Designing an antibody Fv against Antitoxin

The target, Antitoxin: MSEAEDRIVVNPKVMGGKPIIKGTRIPVYFILELLSNGWSIDDILREYPHLSREDVLAAIKYAAKVLREKVIVKA

The starting Fv, with heavy chain (HC) and light chain (LC) each numbered sequentially: VH: QVQLVQSGAEVKKPGASVKVSCKASGYTFIFFGINWMRQAPGQGLEWMGWIHYILMEEKYADKFQGRVTFTLDTSISTAYMELSRLRSDDTAVYYCARMPFLDFARHNYWGQGTLVTVSS VL: DVVMTQSPLSLPVTLGQPASISCRSSQSVVDSYENYYLHWYLQKPGQSPQLLIYKVPDSISGVPDRFSGSGSGTDFTLKISRVEAEDVGVYYCMQAFDDALTFGQGTKLEIK

Computed backbone of the complex, before any changes:
Amino acid sequence: MSEAEDRIVVNPKVMGGKPIIKGTRIPVYFILELLSNGWSIDDILREYPHLSREDVLAAIKYAAKVLREKVIVKA
Amino acid sequence: QVQLVQSGAEVKKPGASVKVSCKASGYTFIFFGINWMRQAPGQGLEWMGWIHYILMEEKYADKFQGRVTFTLDTSISTAYMELSRLRSDDTAVYYCARMPFLDFARHNYWGQGTLVTVSS
Amino acid sequence: DVVMTQSPLSLPVTLGQPASISCRSSQSVVDSYENYYLHWYLQKPGQSPQLLIYKVPDSISGVPDRFSGSGSGTDFTLKISRVEAEDVGVYYCMQAFDDALTFGQGTKLEIK
């Protein structure tokens, strides 16, 4: 399984620098919004078939890492 | 099942405005964007722009900037496109299409189209 | 703005024969991750457009495998290996490289 950091990128010119899934404009927070509204990973992949399961898991892992390591530097 | 139902045909005079509605059903409205396109008689497709509730963003094609406004009423799962200062060359079928996200061309679900005729 | 140019604009084809449609963009529609933001749509008579190819070369589920997309950079091709009567309509290429979209002029495919 690929490292989550390899699948999540930050580009200042895309989504205002918010973390996105590599090769897309889909921000990590959007994936979390879908999950929080009851979407399964399979639901996400059905509607966004260019995403992989690994991409969704990478978004979750990225968010977990951010919450664990740094609180005040994100803005 | 996903469905986009647009408002009925309209006839307008030059200088007027038109507001086309696009009512969505069969999915969670706020998690998908809405693209707007039009097609003049005998012509190709022309992109007008998009709006996306969760992203709180909208984009207008340069050609329509200043004349078109997209709005959403999330309480009734409906998107609106309003085009002002109509000209005869605005006569077209206007389409809404669901946009899975800004990455981009997934217009799997389109409205049936709304004919807007602008004539003197 | 990226200009999309299709050829031919009119394409009469005999049933069962192959067909090929070219699309050229005025600038590259490939990002640094090798995503090809070039898509193909079919608008059948009296219908709304439907997506055939999403980010060349990927087909959409349910699209017959006789449709294939290829190309790179600025030059793209849609091929139909054996044209069927249901394939009649207008084919559009569309770029979505940035957050603005552009369609080609359309290619009207007809059975002769």
């Amino acid at each position: 399984m690929s490292e989550a950091e390899d699948r999540i990128v930050v580009n200042p010119k895309v989504m205002g620098g918010k973390p996105i899934i590599k090769g897309t404009r889909i921000p990590v927070y959007f994936i979390l919004e879908l999950l929080s509204n009851g979407w399964s990973i399979d639901d996400i992949l059905r509607e966004y078939p260019h995403l992989s399961r690994e991409d969704v898991l990478a978004a979750i892992k990225y968010a977990a890492k951010v919450l664990r390591e740094k609180v005040i530097v994100k803005a | 099942q996903v469905q986009l139902v647009q408002s009925g045909a309209e006839v307008k005079k030059p200088g007027a405005s038109v507001k086309v509605s696009c009512k969505a059903s069969g999915y969670t409205f706020i998690f998908f964007g809405i693209n707007w396109m039009r097609q003049a008689p005998g012509q190709g497709l022309e992109w007008m722009g998009w709006i996306h509730y969760i992203l709180m963003e909208e984009k207008y094609a340069d050609k329509f900037q200043g004349r078109v406004t997209f709005t959403l009423d999330t309480s009734i799962s409906t998107a609106y496109m309003e085009l002002s200062r109509l000209r005869s060359d605005d006569t077209a079928v206007y389409y809404c299409a669901r946009m899975p996200f800004l990455d981009f061309a997934r217009h799997n679900y389109w409205g049936q189209g709304t004919l807007v005729t602008v004539s003197s | 703005d990226v200009v999309m140019t299709q050829s031919p604009l009119s394409l009469p084809v005999t049933l069962g024969q192959p067909a090929s449609i070219s699309c050229r963009s005025s600038q590259s529609v490939v990002d640094s991750y090798e995503n090809y933001y070039l898509h193909w749509y079919l608008q059948k008579p009296g219908q709304s457009p439907q997506l055939l190819i999403y980010k060349v070369p990927d087909s959409i589920s349910g699209v017959p495998d006789r449709f294939s997309g290829s190309g790179s950079g600025t030059d793209f091709t849609l091929k139909i290996s054996r044209v069927e009567a249901e394939d009649v309509g207008v084919y559009y290429c569309m770029q979505a490289f940035d957050d603005a979209l552009t369609f080609g002029q359309g290619t009207k495919l007809e059975i002769k």

All structures and changes in binding described here are computed predictions, not measurements.

1. With HC R106G, predicted affinity stays about level with the starting design, our first reference. The CDR-H3 arginine rests against target P49, whereas glycine, with no side chain, makes no lasting contact. That contact appears to be worth little, and the arginine stays.

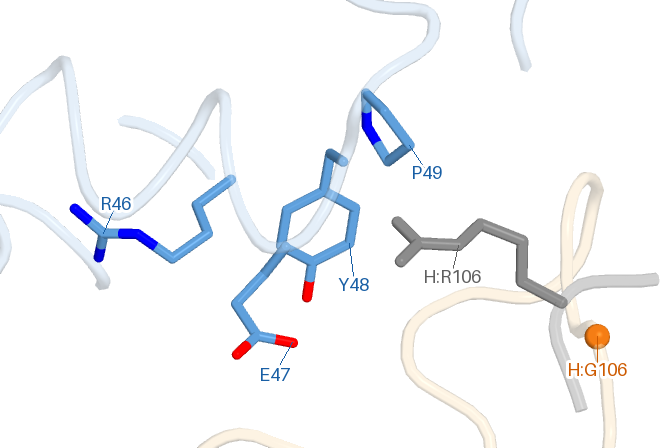
HC R106G near target E47, Y48 and P49, with the old side chain in gray, the new residue in orange and the target in blue. Throughout, dashed lines are the polar contacts of just the one model drawn; the text counts only contacts that most of the models share.

2. LC Y33I against the reference is a tie in predicted binding. In CDR-L1, tyrosine lies against target K22 and G23, while isoleucine reaches only G23. HC F104 picks up target I26 as HC P100 and F101 give up some packing, so gains and losses may offset each other. The change is not kept.

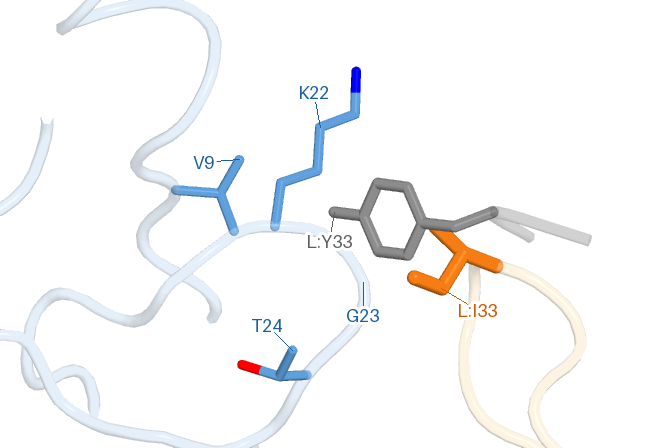
LC Y33I beside target K22, G23 and T24.

3. Of the reference and the variant with HC H52S and HC P100I, neither is predicted to be the better binder. HC H52 in CDR-H2 only grazes target F30, while HC P100 in CDR-H3 meets target Y48 through packing and a backbone hydrogen bond. The variant cannot be placed reliably on the target, so contacts do not explain the tie. The reference stands.

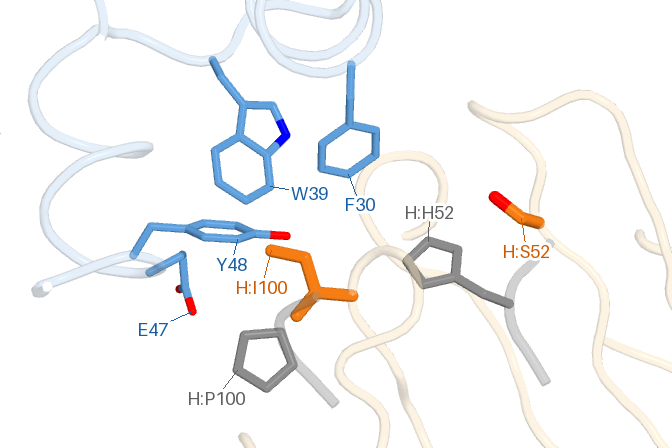
HC H52S and HC P100I with target F30, W39, E47 and Y48.

4. According to the model, LC D99E likely has no effect on binding. The CDR-L3 aspartate just brushes target R25, and the longer glutamate finds no stable partner despite its complementary charge. LC Y37 and A96 gain contacts with that arginine without evident benefit, and the aspartate stays.

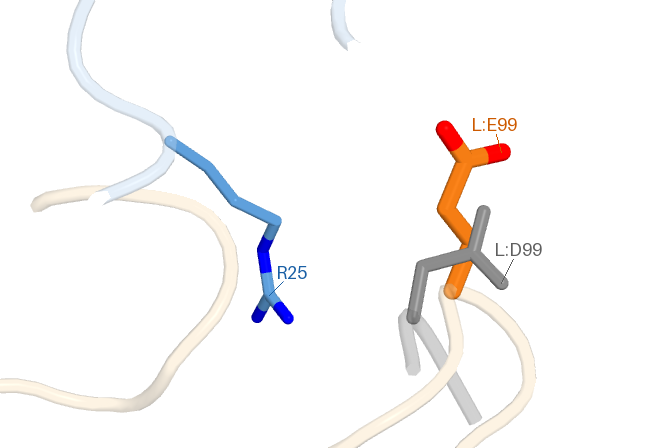
LC D99E near target R25.

5. With HC I54Y and HC P100H, predicted affinity improves over the reference. In CDR-H2, isoleucine touches only target F30, whereas tyrosine spreads along the helix over Y29, F30 and E33. The histidine still packs against target Y48 and adds hydrogen bonds to the backbone and side chain of target E47, which proline cannot donate. Nearby, HC L102 gains target M15 and HC F101 loses its packing with target Y48. Either change could account for the gain, and both enter the new reference.

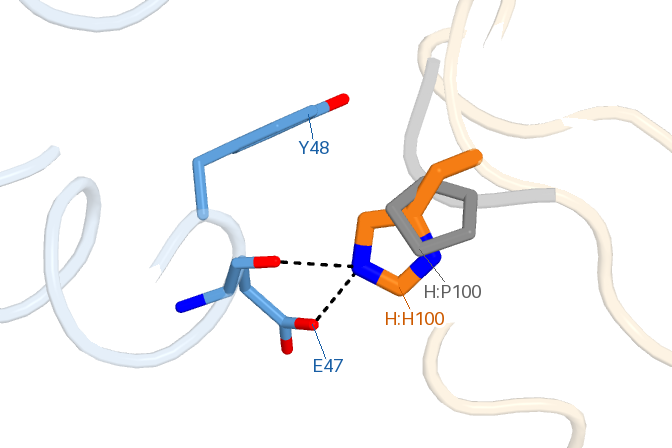
HC P100H with target E47 and Y48.

6. Setting HC Y54I with LC D58L against the reference gives the predicted advantage to the reference. The variant removes both the ring covering target Y29, F30 and E33 and a CDR-L2 aspartate that hydrogen bonds to target H50. Its own placement is uncertain, so the new contacts are unknown and the loss cannot be assigned to either change. Both are dropped.

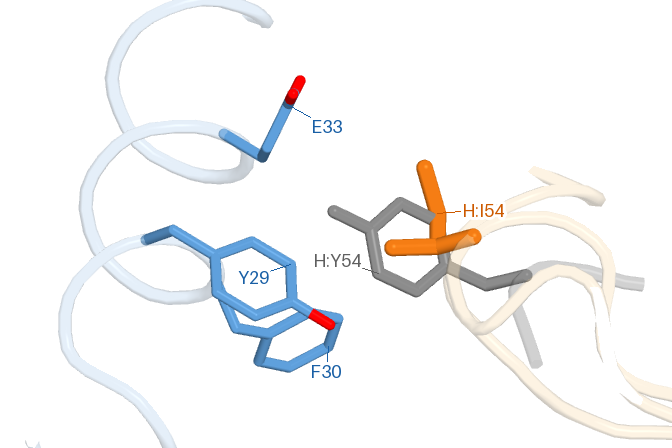
HC Y54I with target Y29, F30 and E33.

7. Of the reference and the HC L102F variant, the better predicted binder is the variant. The CDR-H3 leucine touches target M15 and R25, while phenylalanine lies across M15, I26, P27 and F30. The larger ring plausibly covers this nonpolar patch more fully. It takes over target P27 and F30 from HC F101, which also loses a backbone hydrogen bond to target Y48, while HC D103 settles against that tyrosine. This variant becomes the reference.

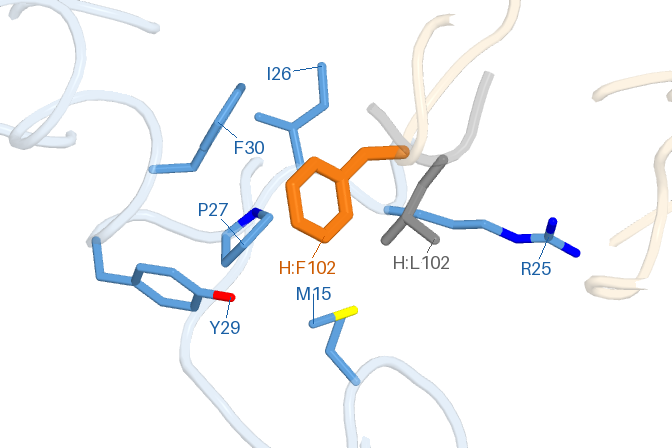
HC L102F among target M15, R25, I26, P27 and F30.

8. The model suggests that HC F32I with HC Y54F likely weakens binding greatly. In CDR-H1, phenylalanine sits against target W39 and E47, and isoleucine holds neither. HC F54 still covers target Y29, F30 and E33 without the hydroxyl. Elsewhere, HC F102 loses target I26. The missing ring at HC 32 is the likelier cause, although the pair does not isolate it. Neither change is kept.

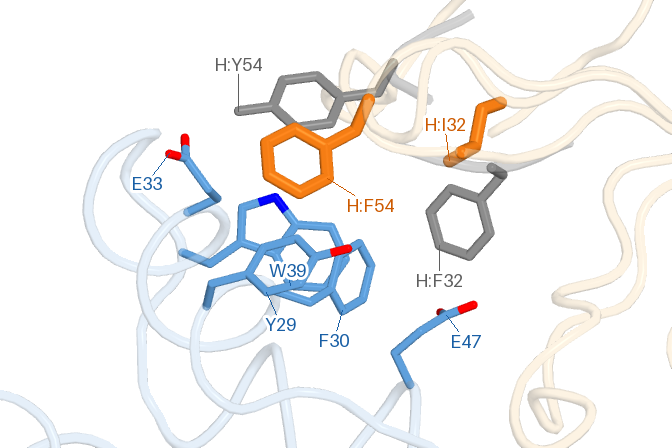
HC F32I and HC Y54F with target Y29, F30, E33, W39 and E47.

9. With LC Y54N, predicted affinity is about that of the reference. This framework tyrosine leans on target H50, and the smaller asparagine loses touch with it. The hydrogen bond from LC D58 to the same histidine also goes, suggesting that these light chain contacts contribute little. The reference is unchanged.

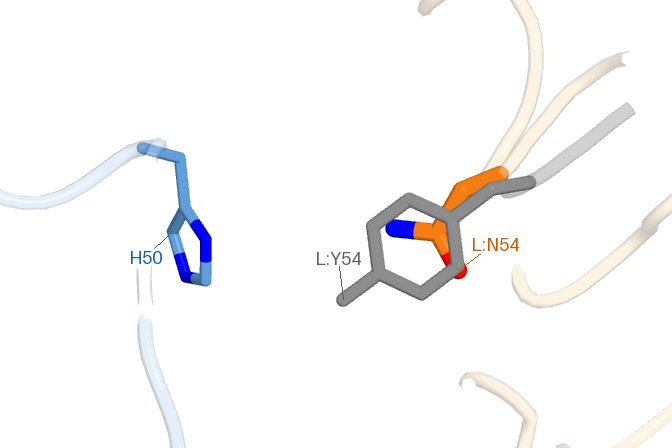
LC Y54N near target H50.

10. When LC S32D with LC A96D is compared with the reference, predicted binding favors the reference. LC 32 in CDR-L1 only skims target N11 with either side chain. In CDR-L3, the new aspartate turns a marginal contact with target R25 into a salt bridge and a backbone hydrogen bond. However, HC F31 loses target F30 and E33, and HC D103 loses target Y48. An attractive charge pair may not repay packing lost elsewhere. Both changes are discarded.

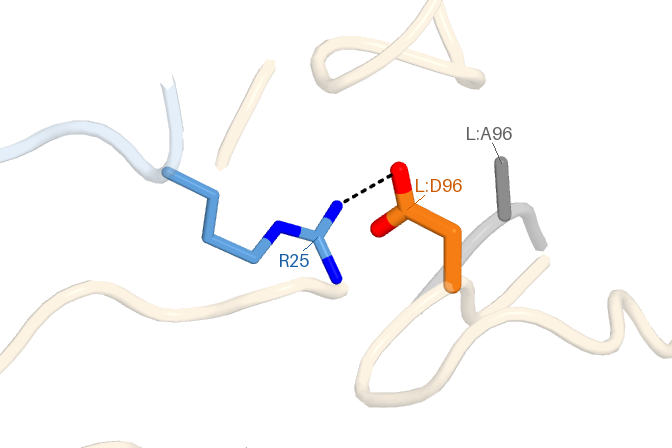
LC A96D beside target R25.

11. Between the reference and the HC H100W variant, the better predicted binder is the reference, by a wide margin. Histidine hydrogen bonds to target E47 and rests on Y48, whereas the tryptophan variant has no dependable bound arrangement. The bulky indole may not fit, though there are no contacts to confirm this. Histidine stays.

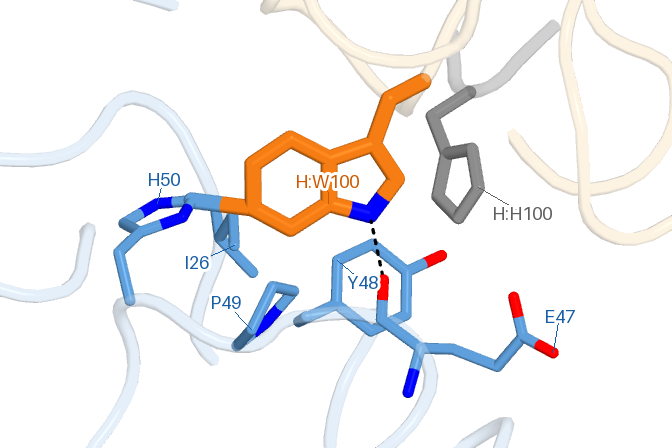
HC H100W with target I26, E47, Y48, P49 and H50.

12. From what the model says, HC H100I likely diminishes binding. Isoleucine preserves packing against target Y48, but its hydrocarbon side chain cannot hydrogen bond to E47. Contacts made by HC F31, HC D103 and LC D58 also lapse. This single change suggests that histidine offers useful polar bonding as well as bulk, and the reference keeps it.

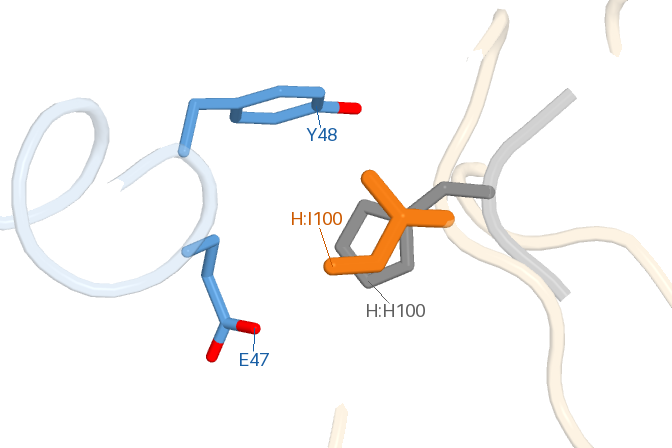
HC H100I with target E47 and Y48.

13. With HC H52F, predicted affinity rises above the reference. Neither side chain at this CDR-H2 position holds a steady contact with the target, so direct contacts do not explain the gain. Elsewhere, HC F104 gains target T24 and R25, LC Y33 shifts from target G23 to N11, and LC N35 and D58 lose hydrogen bonds. The phenylalanine may act indirectly by reshaping neighboring loops. The variant is the new reference.

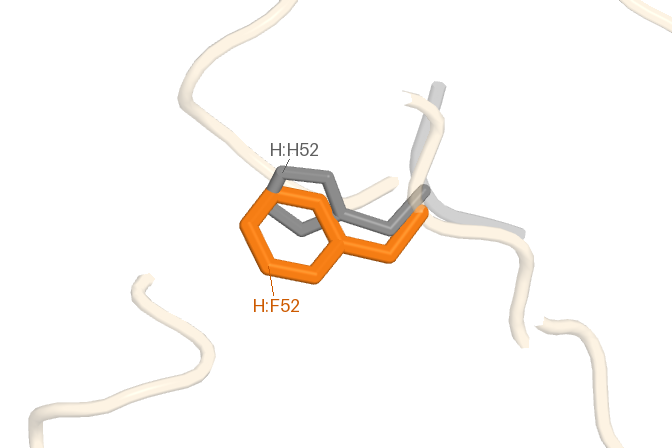
HC H52F, with no target residue near enough to be drawn.

14. For HC H100D with HC D103Y versus the reference, the predicted advantage lies with the reference. At HC 103, tyrosine extends the contact from target Y48 to P49 and H50, hydrogen bonding to the latter. At HC 100, aspartate bonds to target Y48 but puts a negative charge beside target E47, the histidine's former partner. HC T28 and F31 also lose packing against target W39. Repulsion and lost contacts probably outweigh whatever the tyrosine adds, and neither change is kept.

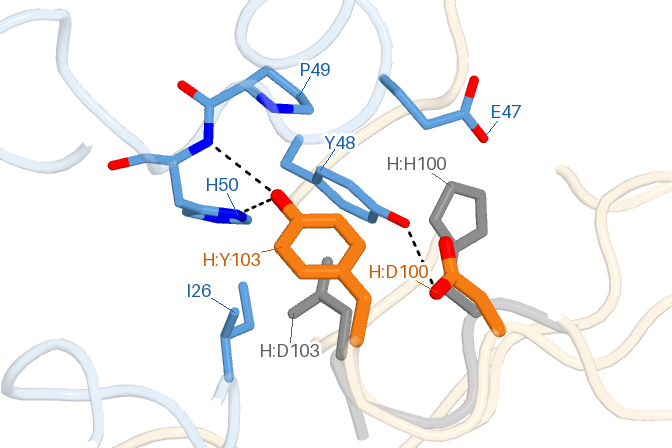
HC H100D and HC D103Y with target E47, Y48, P49 and H50.

15. Of the reference and the variant with HC N108H and LC Y33F, neither comes out ahead in predicted binding. HC 108 in CDR-H3 has no persistent target contact in either form. Without its hydroxyl, LC 33 loses the hydrogen bond to target N11 and moves from N11 and V14 to G23. LC N35 regains its bond to the target G23 backbone, while HC F104 releases target T24 and R25. The exchange looks roughly even, and the reference stands.

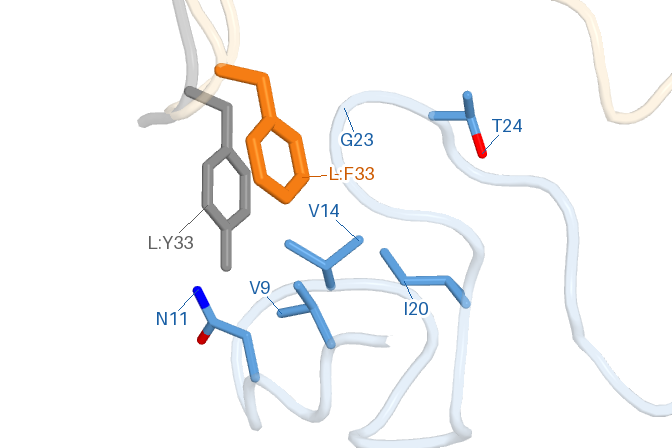
LC Y33F among target N11, V14, G23 and T24.

16. By the model's account, HC F104P likely leaves binding unchanged. The CDR-H3 ring lies against target T24 and R25, and proline maintains neither contact. LC Y33 and N35 return to target G23, and LC F97 gains a backbone hydrogen bond with target R25. These may make up for the missing ring and for some lost packing on target W39. Phenylalanine stays.

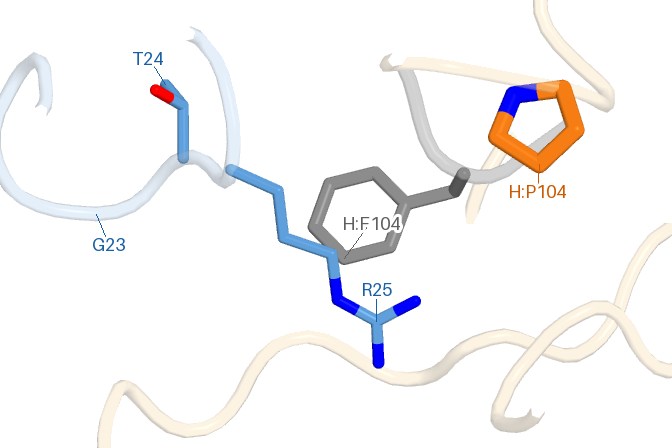
HC F104P near target G23, T24 and R25.

17. With LC Y33F alone, predicted affinity holds at about the reference level. The ring again leaves target N11 and V14, this time for K22 and G23. LC N35 and F97 gain hydrogen bonds as HC F104 loses its packing. The tyrosine's bond to target N11 therefore seems replaceable, but the change is not carried forward.

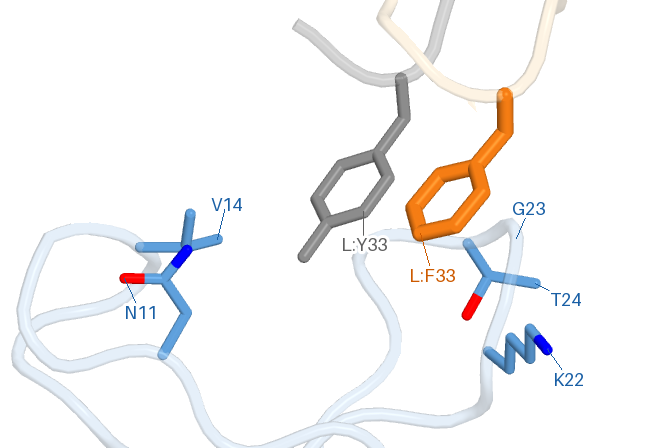
LC Y33F with target N11, V14, K22 and G23.

18. LC I60A against the reference is a predicted tie. Neither residue at this CDR-L2 position engages the target steadily, which fits the neutral result. Elsewhere, HC Y54 gains a hydrogen bond to target E33, while HC F31, HC F104 and LC Y54 lose some contact. The reference is retained.

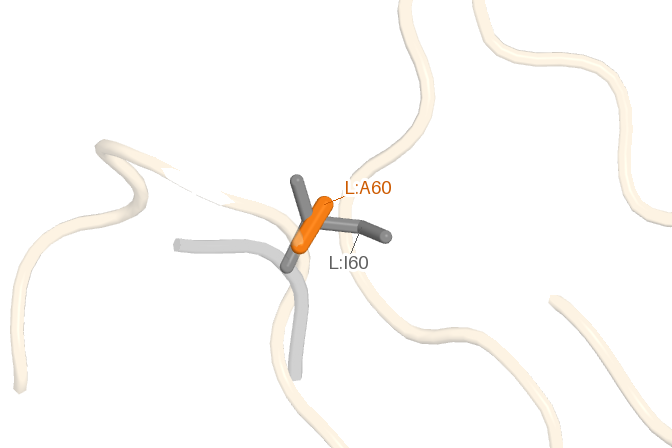
LC I60A, with no target residue near enough to be drawn.

The best design overall is variant 13, which carries HC H52F, I54Y, P100H and L102F with an unchanged light chain. It is predicted to bind far better than the starting design, with moderate confidence in the modelled interface.

Its sequence: VH: QVQLVQSGAEVKKPGASVKVSCKASGYTFIFFGINWMRQAPGQGLEWMGWIFYYLMEEKYADKFQGRVTFTLDTSISTAYMELSRLRSDDTAVYYCARMHFFDFARHNYWGQGTLVTVSS VL: DVVMTQSPLSLPVTLGQPASISCRSSQSVVDSYENYYLHWYLQKPGQSPQLLIYKVPDSISGVPDRFSGSGSGTDFTLKISRVEAEDVGVYYCMQAFDDALTFGQGTKLEIK

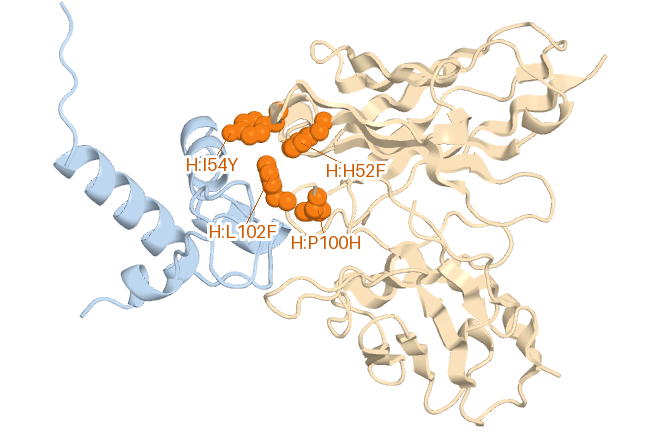
The final complex, with the target in pale blue, the binder in pale orange and side chains that differ from the start as orange spheres.

For this target, the predictions favor an aromatic heavy chain surface. HC F102 covers the nonpolar patch of target M15, I26, P27 and F30, where phenylalanine does better than leucine. HC F31 and Y54 lie along the target helix bearing F30 and E33, and HC T28, F31 and F32 gather around target W39. The rings at HC 32 and 54 look worth keeping, though that evidence comes from paired changes. Phenylalanine is also favored at HC 52, apparently through an indirect effect.

Around target E47, the predictions favor complementary polar groups. HC R98 supplies a salt bridge, although its contribution is untested, and histidine at HC 100 combines hydrogen bonding with packing against target Y48. Isoleucine and especially tryptophan are best avoided there, and probably an acidic residue too.

HC 104 and 106 and LC 33, 54, 60 and 99 tolerate the changes tried. New contacts with target R25 or H50 bring no net predicted benefit when heavy chain contacts are lost alongside them, so the priority is to preserve the aromatic packing and the hydrogen bonding to target E47.